User: The target is the serine/threonine-protein kinase RsbW from Nocardiopsis.

Target sequence: MDDGISFALPTEPGSLPVMRRILGRALGERGITGDRAFRLLTAATEACTNAVEHGARGAYRVEVRFGAADCRIAVAHRGPGFAVPAPRMPGPDAESGRGLPMMRRLVDEVDFDCPPPGRTGRTLVRLRERLPEREPCP

Starting minibinder sequence: SNLTAQEIVDAIFSYTRAIKRAVRQGDVGRAYMLVRELERRAGVRVRLEIERDARGNLHAEVSAHTPREVVEKIIAAQ

Computed backbone of the complex, before any changes:
Amino acid sequence: MDDGISFALPTEPGSLPVMRRILGRALGERGITGDRAFRLLTAATEACTNAVEHGARGAYRVEVRFGAADCRIAVAHRGPGFAVPAPRMPGPDAESGRGLPMMRRLVDEVDFDCPPPGRTGRTLVRLRERLPEREPCP
Amino acid sequence: SNLTAQEIVDAIFSYTRAIKRAVRQGDVGRAYMLVRELERRAGVRVRLEIERDARGNLHAEVSAHTPREVVEKIIAAQ
């Protein structure tokens, strides 16, 4: 099932308004508006800001997929690794200002995967928001 | 550029859907023609990957990369 859109943008601050325009359009086409759209856009902006501020020069990718009962947004870029502290010490300092605590307050689920410290590789943020279930089509 | 910012975004969405449809119908030639048309009209680079699932159905992964000069144009039109 391949419902959604995938796009890439340059790792620079000027790309963020363009990202929001494209993502906002995708959300709007699926009837996601108001507070939920605002929360999803804000969380995705934090993830893309990580790519702009901490990623290697190049591009970051945003992928939006819609299921029967959820919306999933993935933001991927290349960049240096980052140690993620154990969950028993939550808070803004746990992710060194990468915005994960805020994202977790905005959407239902956040997964963060990055290279080990001292390595450059793929960083992936996955956001999931539950939606009112749609009627399945046979 | 001859397209507005809104038209560029509209093209990305409409062509992505058309490319995926062409692939699902097995018309790979048309899918690639649509990729080239989107690239020409919107100034983006388009990556198309075609995969066959376990049932034998074709699926497309389509990704449009918007380069810096197009990003700047979109911003300036605001």

All structures and binding effects discussed here are computed predictions, not measurements.

The first candidate swaps R to Y at position 68 in the binder's third helix, where the arginine rests against target E12 and forms a salt bridge with it. Is it a stronger or weaker binder than the starting design, our reference?

Reply: Weaker, by prediction. Y68 still touches target E12, but a neutral ring cannot form the salt bridge, which probably explains the drop. The reference changes only when a candidate improves on it.

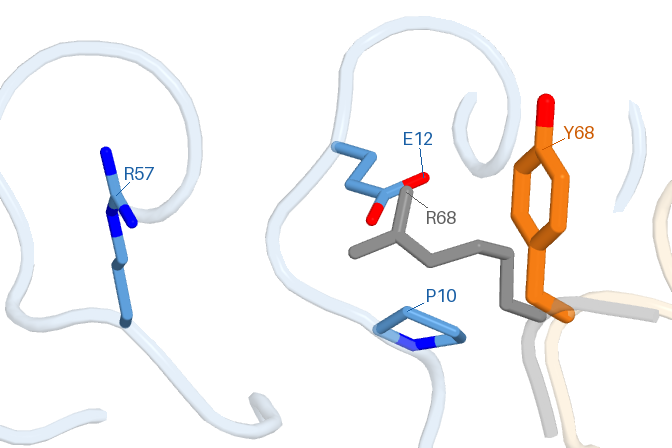
R to Y at binder position 68, with the old side chain gray, the new one orange, and target P10, E12 and R57 blue. Dashes in these pictures mark polar contacts in a single prediction; the text goes by what most predictions agree on, which may be fewer bonds.

User: Binder F13, in the first helix, lies against target I5, I22, R25, A26 and E29. How does F to L at position 13 change affinity?

Reply: It is predicted to lower it. L13 keeps target I5, R25 and A26 but loses I22 and E29. Although binder T16 picks up target I5, the smaller leucine seems to leave this patch underfilled.

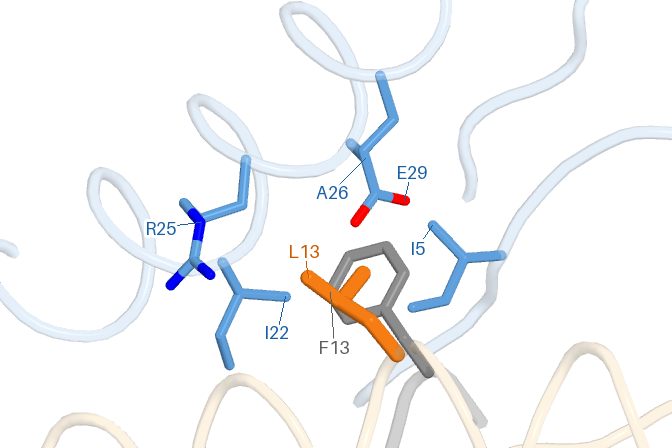
F to L at position 13, with target I5, I22, R25, A26 and E29.

User: In the third helix, binder I74 touches target V18. Is I to N at position 74 deleterious to binding?

Reply: Yes, it is modelled as deleterious. N74 makes no lasting contact with the target, and binder E72 now sits near the similarly charged target E12. Losing a hydrophobic contact to a polar amide is the likely cost.

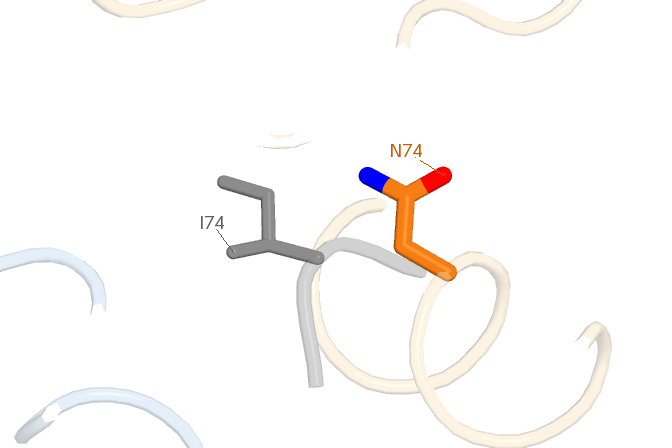
I to N at position 74, with the old binder overlaid on the new pose and no target residue near enough to draw.

User: Binder V71, on the same helix, sits against target P10. Should I expect V to T at position 71 to boost binding?

Reply: No, expect a decline. T71 contacts target S15 instead of P10. Threonine has much the same shape as valine, so its hydroxyl is presumably a poorer partner for the nonpolar proline ring than the methyl it replaces.

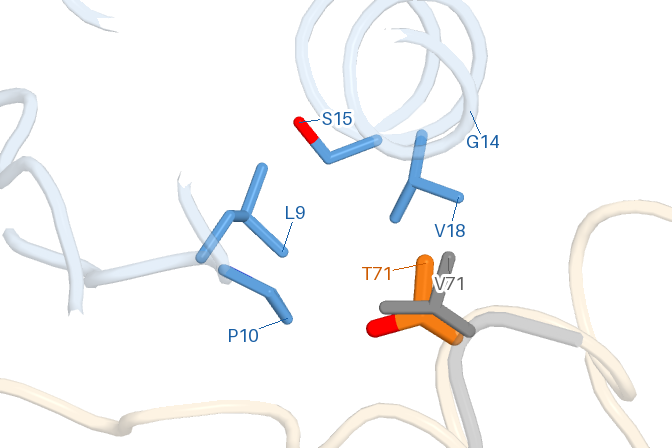
V to T at position 71, with target L9, P10, G14, S15 and V18.

User: Binder E61, on the second strand, has a salt bridge to target R65 but also lies near the acidic target D2 and E63. Can I order E to K at position 61 without worrying about losing binding?

Reply: Yes, predicted binding holds steady. K61 has no consistent target partner, so the attraction and the repulsions disappear together and may cancel. The reference keeps E61.

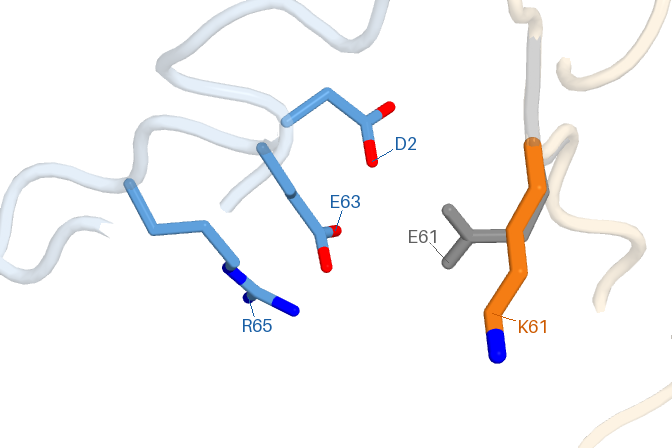
E to K at position 61, with target D2, E63 and R65.

User: Binder A64, also on the second strand, makes backbone hydrogen bonds with target S6 and A8. True or false: relative to the reference, A to V at position 64 would favor binding.

Reply: True, and the predicted gain is large. V64 keeps those backbone bonds, and binder Q6 gains a hydrogen bond to target R21. The contacts alone hardly explain so big an effect. Valine favors strand geometry, so it may steady the pairing with the target's strand while fitting the available space. This candidate becomes the reference.

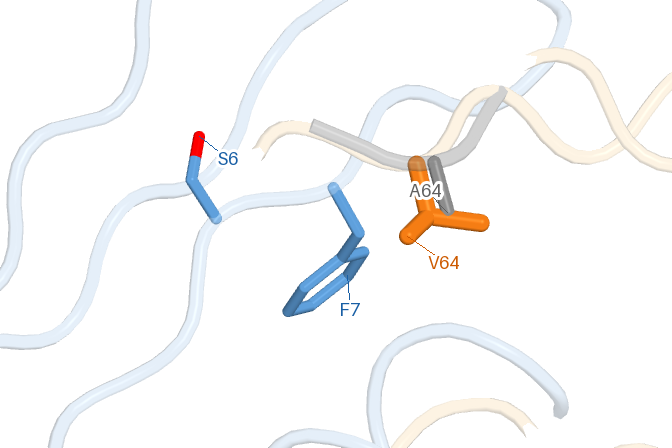
A to V at position 64, with target S6 and F7.

User: Now take V to F at position 64, where the valine's backbone pairs with target S6 and A8. Is that a stronger or weaker binder than the new reference?

Reply: Far weaker, in the predictions. F64 keeps the pairing and adds contacts with target I5, F7 and I22, while binder V9 reaches target R25. However, the hydrogen bonds from binder Q6 to target R21 and binder S63 to target S6 vanish. The ring is probably too bulky and shifts how the binder sits.

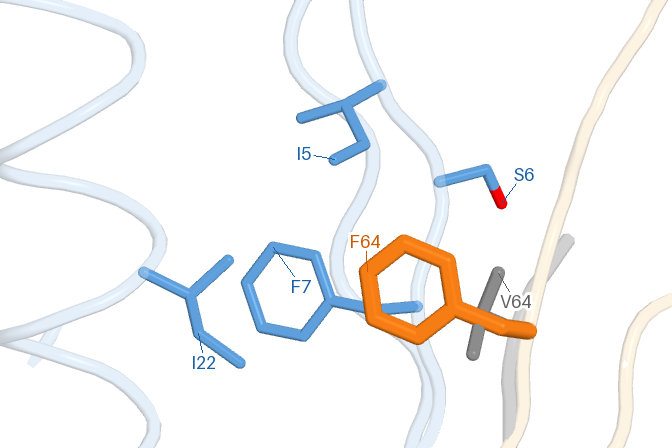
V to F at position 64, with target I5, S6, F7 and I22.

User: Binder Q6, in the first helix, hydrogen-bonds to target R21. What does Q to E at position 6 do to affinity?

Reply: It is expected to leave it unchanged. Despite their opposite charges, E6 only grazes target R21. Binder I74 gains contact with that arginine, and binder S63 loses its bond to target S6. The glutamine's hydrogen bond appears dispensable, though the reference retains Q6.

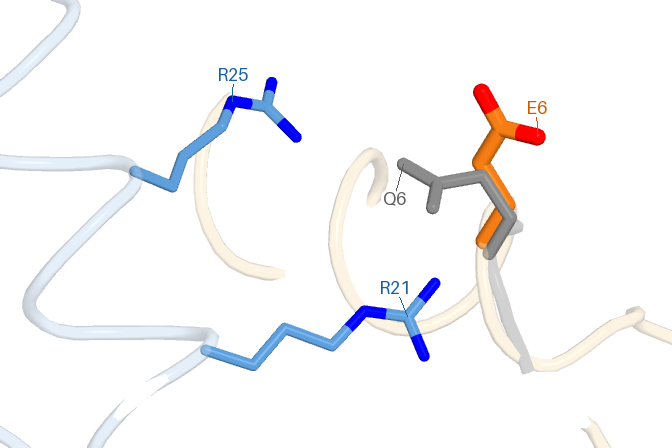
Q to E at position 6, with target R21 and R25.

User: Back at binder V64, with its backbone bonds to target S6 and A8, is V to M at position 64 deleterious?

Reply: Yes, the computed loss is large. M64 holds the backbone bonds and touches target F7. As with phenylalanine, binder V9 meets target R25 while binder Q6 and S63 lose their hydrogen bonds. Even a flexible side chain seems too long here, suggesting that the site suits something short and branched.

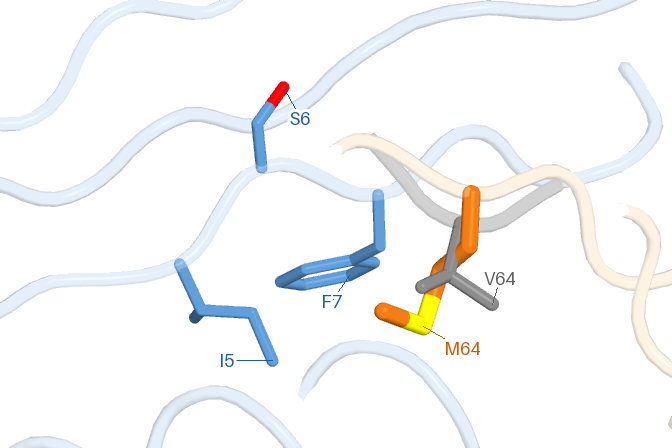
V to M at position 64, with target I5, S6 and F7.

User: In this reference, binder R68 has its salt bridge to target E12 but is also near the positive target R57. Should I expect a boost from R to D at position 68?

Reply: No, expect a steep decline. D68 touches target P10 and no longer engages E12. A short acidic side chain cannot pair with a glutamate, and that loss apparently far outweighs any relief from the repulsion by target R57.

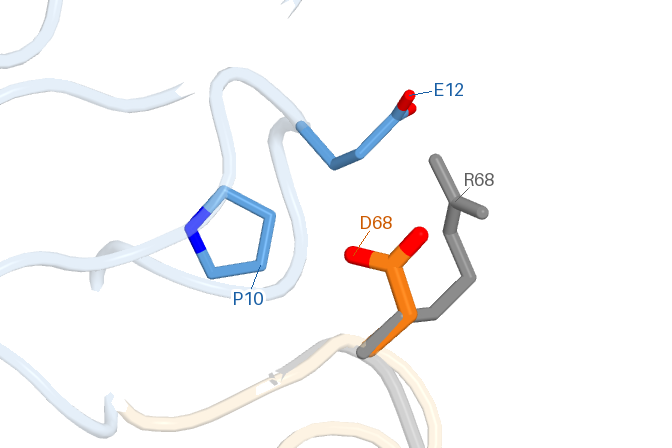
R to D at position 68, with target P10 and E12.

User: Binder D10, in the first helix, forms a salt bridge with target R25. Can I order D to Y at position 10 without risking binding?

Reply: No, predicted binding drops sharply. Y10 leans on target R25 without balancing its charge, and binder Q6 loses its bond to target R21. This basic stretch of target helix seems to prefer an acidic partner here to an aromatic one.

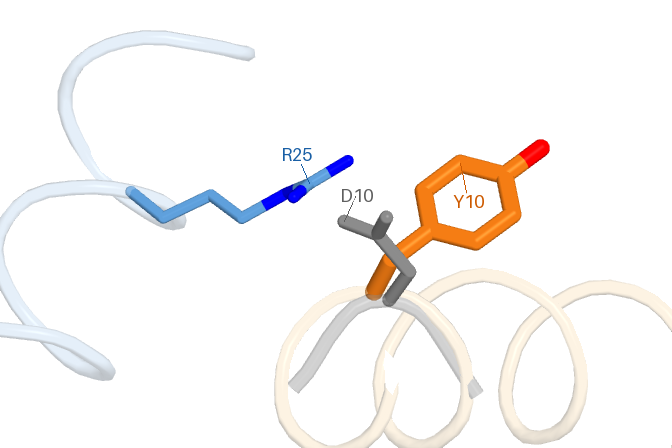
D to Y at position 10, with target R25.

User: Consider R to Y at position 68 again, now with binder V64 in place and the arginine still paired with target E12. True or false: this swap would favor binding.

Reply: False; it is predicted to disfavor binding. Y68 lies against target P10 and E12, but the salt bridge is gone. The same result in both backgrounds supports the idea that positive charge matters at this position.

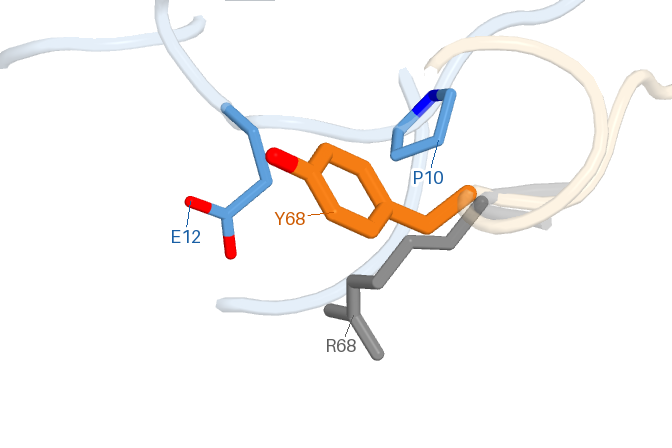
R to Y at position 68, with target P10 and E12.

User: Binder V62, on the second strand, only brushes target S6. Does V to Y at position 62 give a stronger or weaker binder?

Reply: A weaker one, as modelled. Y62 is just as marginal a partner for target S6, while binder E61 loses both its salt bridge to target R65 and its proximity to target E63. These contacts do not clearly explain the decline; the larger ring may disturb the binder's own packing.

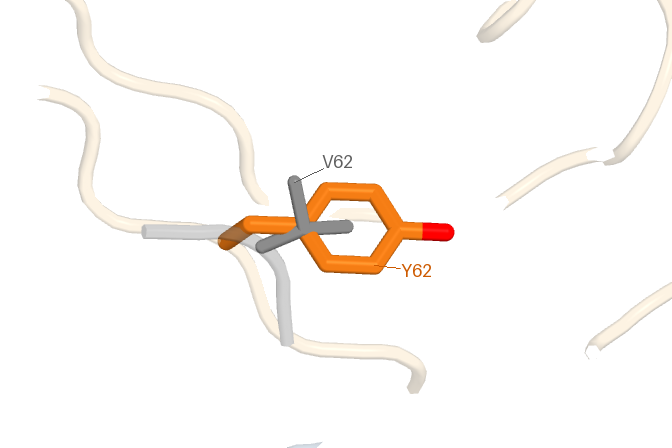
V to Y at position 62, with no target residue close enough to show.

User: How does V to L at position 71, where the binder's valine contacts target P10, change affinity?

Reply: It is predicted to lower it greatly. L71 reaches target P10, G14, S15 and V18, but binder F13 loses touch with target E29. Leucine may prop the third helix out of position, so touching more residues need not mean fitting better. Together with the threonine result, this points to a small nonpolar site.

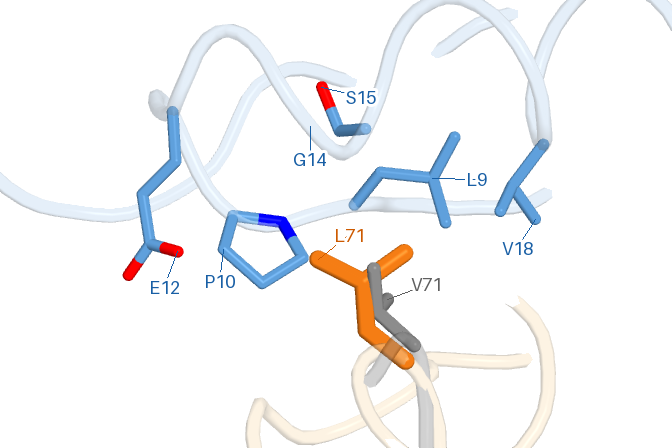
V to L at position 71, with target L9, P10, E12, G14, S15 and V18.

User: Binder R47, on the first strand, is close to another positive residue, target R61. Is R to Y at position 47 deleterious?

Reply: No, it is computed to be neutral. Y47 finds no stable partner on the target, and binder S63 loses its bond to target S6. The repulsion it removes may be weak to begin with. The reference stands.

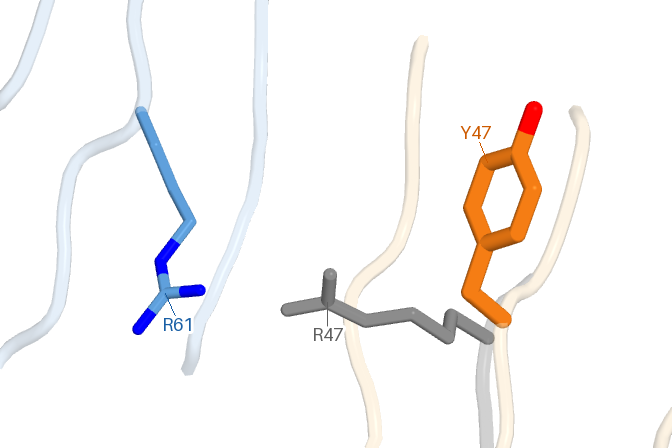
R to Y at position 47, with target R61.

User: Should I expect R to Q at position 47, replacing that same arginine beside target R61, to boost binding?

Reply: No, expect no change. Q47 makes only glancing contact with target R61, and the other contacts stay as they are. This position is probably peripheral to the interface, and the swap is not kept.

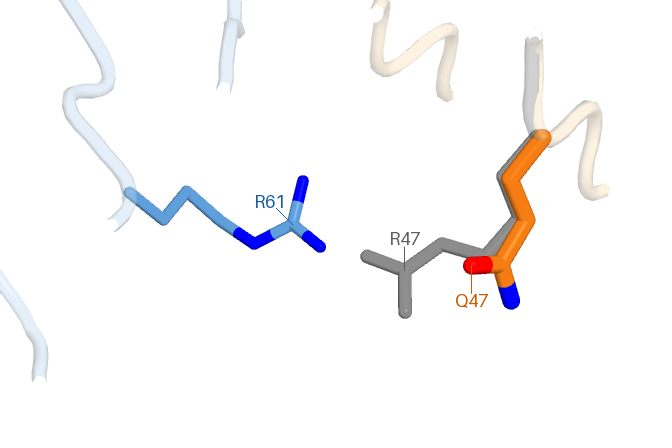
R to Q at position 47, with target R61.

User: Binder F13 nestles among target I5, I22, R25, A26 and E29. Can I order F to W at position 13 without worrying about binding?

Reply: No, binding is expected to drop. W13 adds target G4 and F66 but loses I22, which binder V9 and I12 now touch. Binder R17 loses its salt bridge to target E29, and binder S63 its bond to target S6. Tryptophan seems to crowd the patch that leucine underfills.

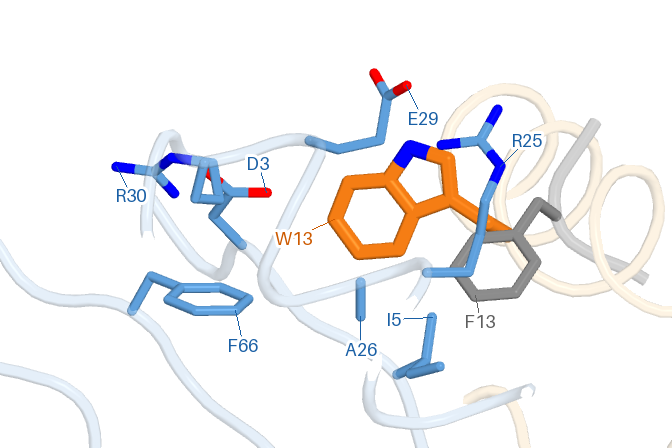
F to W at position 13, with target D3, I5, R25, A26, E29, R30 and F66.

User: Binder S63, on the second strand, hydrogen-bonds to target S6. True or false: S to V at position 63 would favor binding.

Reply: True, according to the predictions. V63 gives up the hydrogen bond and settles against target S6, F7 and R61. Binder I74 gains target R21, while binder E61 parts from target E63 and R65. Valine plausibly covers the target's strand better and stiffens the binder's own. This candidate, carrying V63 and V64, becomes the reference.

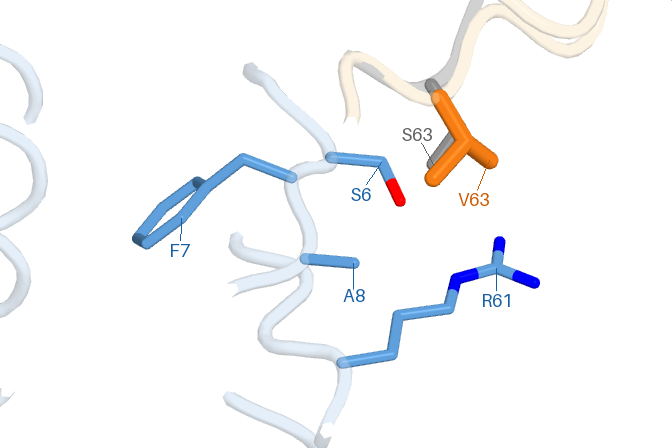
S to V at position 63, with target S6, F7, A8 and R61.

User: Binder R47 still lies near target R61. Is the candidate with R to E at position 47 stronger or weaker than this reference?

Reply: Neither; it is predicted to be about on par. E47 forms no lasting target contact despite its reversed charge, and binder E61 returns to target E63 and R65. Charge at position 47 appears to matter little, and the reference keeps its arginine.

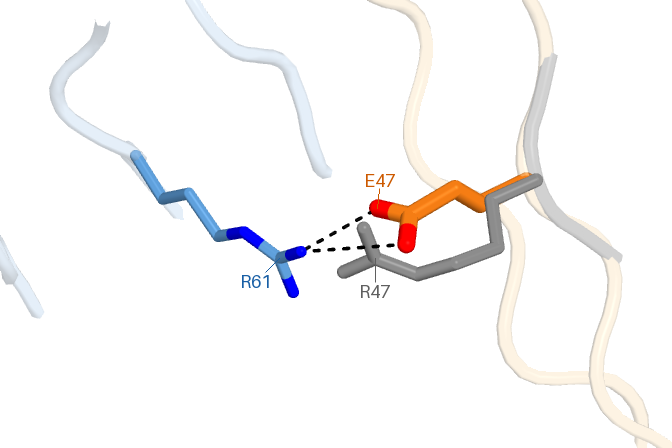
R to E at position 47, with target R61.

User: Which design is best overall?

Reply: The one combining A to V at position 64 with S to V at position 63. It is predicted to bind far better than the start, and its interface is modelled with confidence.

Final sequence: SNLTAQEIVDAIFSYTRAIKRAVRQGDVGRAYMLVRELERRAGVRVRLEIERDARGNLHAEVVVHTPREVVEKIIAAQ

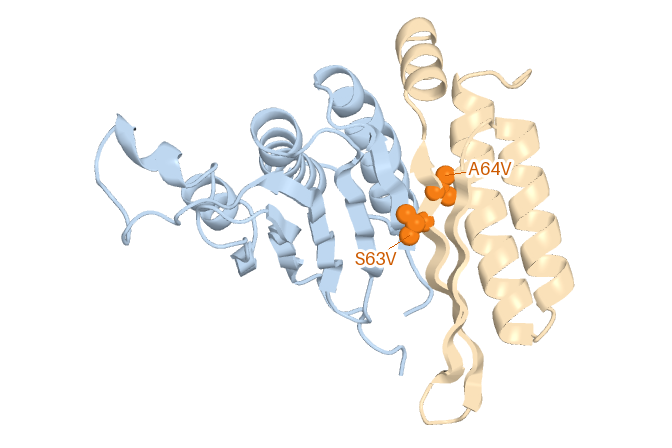
The whole final complex, with the target pale blue, the binder pale orange and the side chains that differ from the start as orange spheres.

User: What does this target want from a binder?

Reply: The predictions favor a binder strand that pairs with the backbone of target S6 and A8 through binder positions 64 and 66, with compact, branched valines at 63 and 64. On the binder's first helix, they favor phenylalanine at 13, between target I5 and the helix bearing I22 and A26, and an acidic residue at 10 facing target R25. On the third helix, they favor arginine at 68 for target E12, a small nonpolar valine at 71 for target P10, and a hydrophobic side chain at 74 for target V18.

Binder positions 6, 47 and 61 tolerate the swaps tried without predicted benefit. The predictions argue against extra bulk at 62, 64 or 71, resizing the side chain at 13, polar residues at 71 or 74, and giving up the salt bridges at 10 and 68.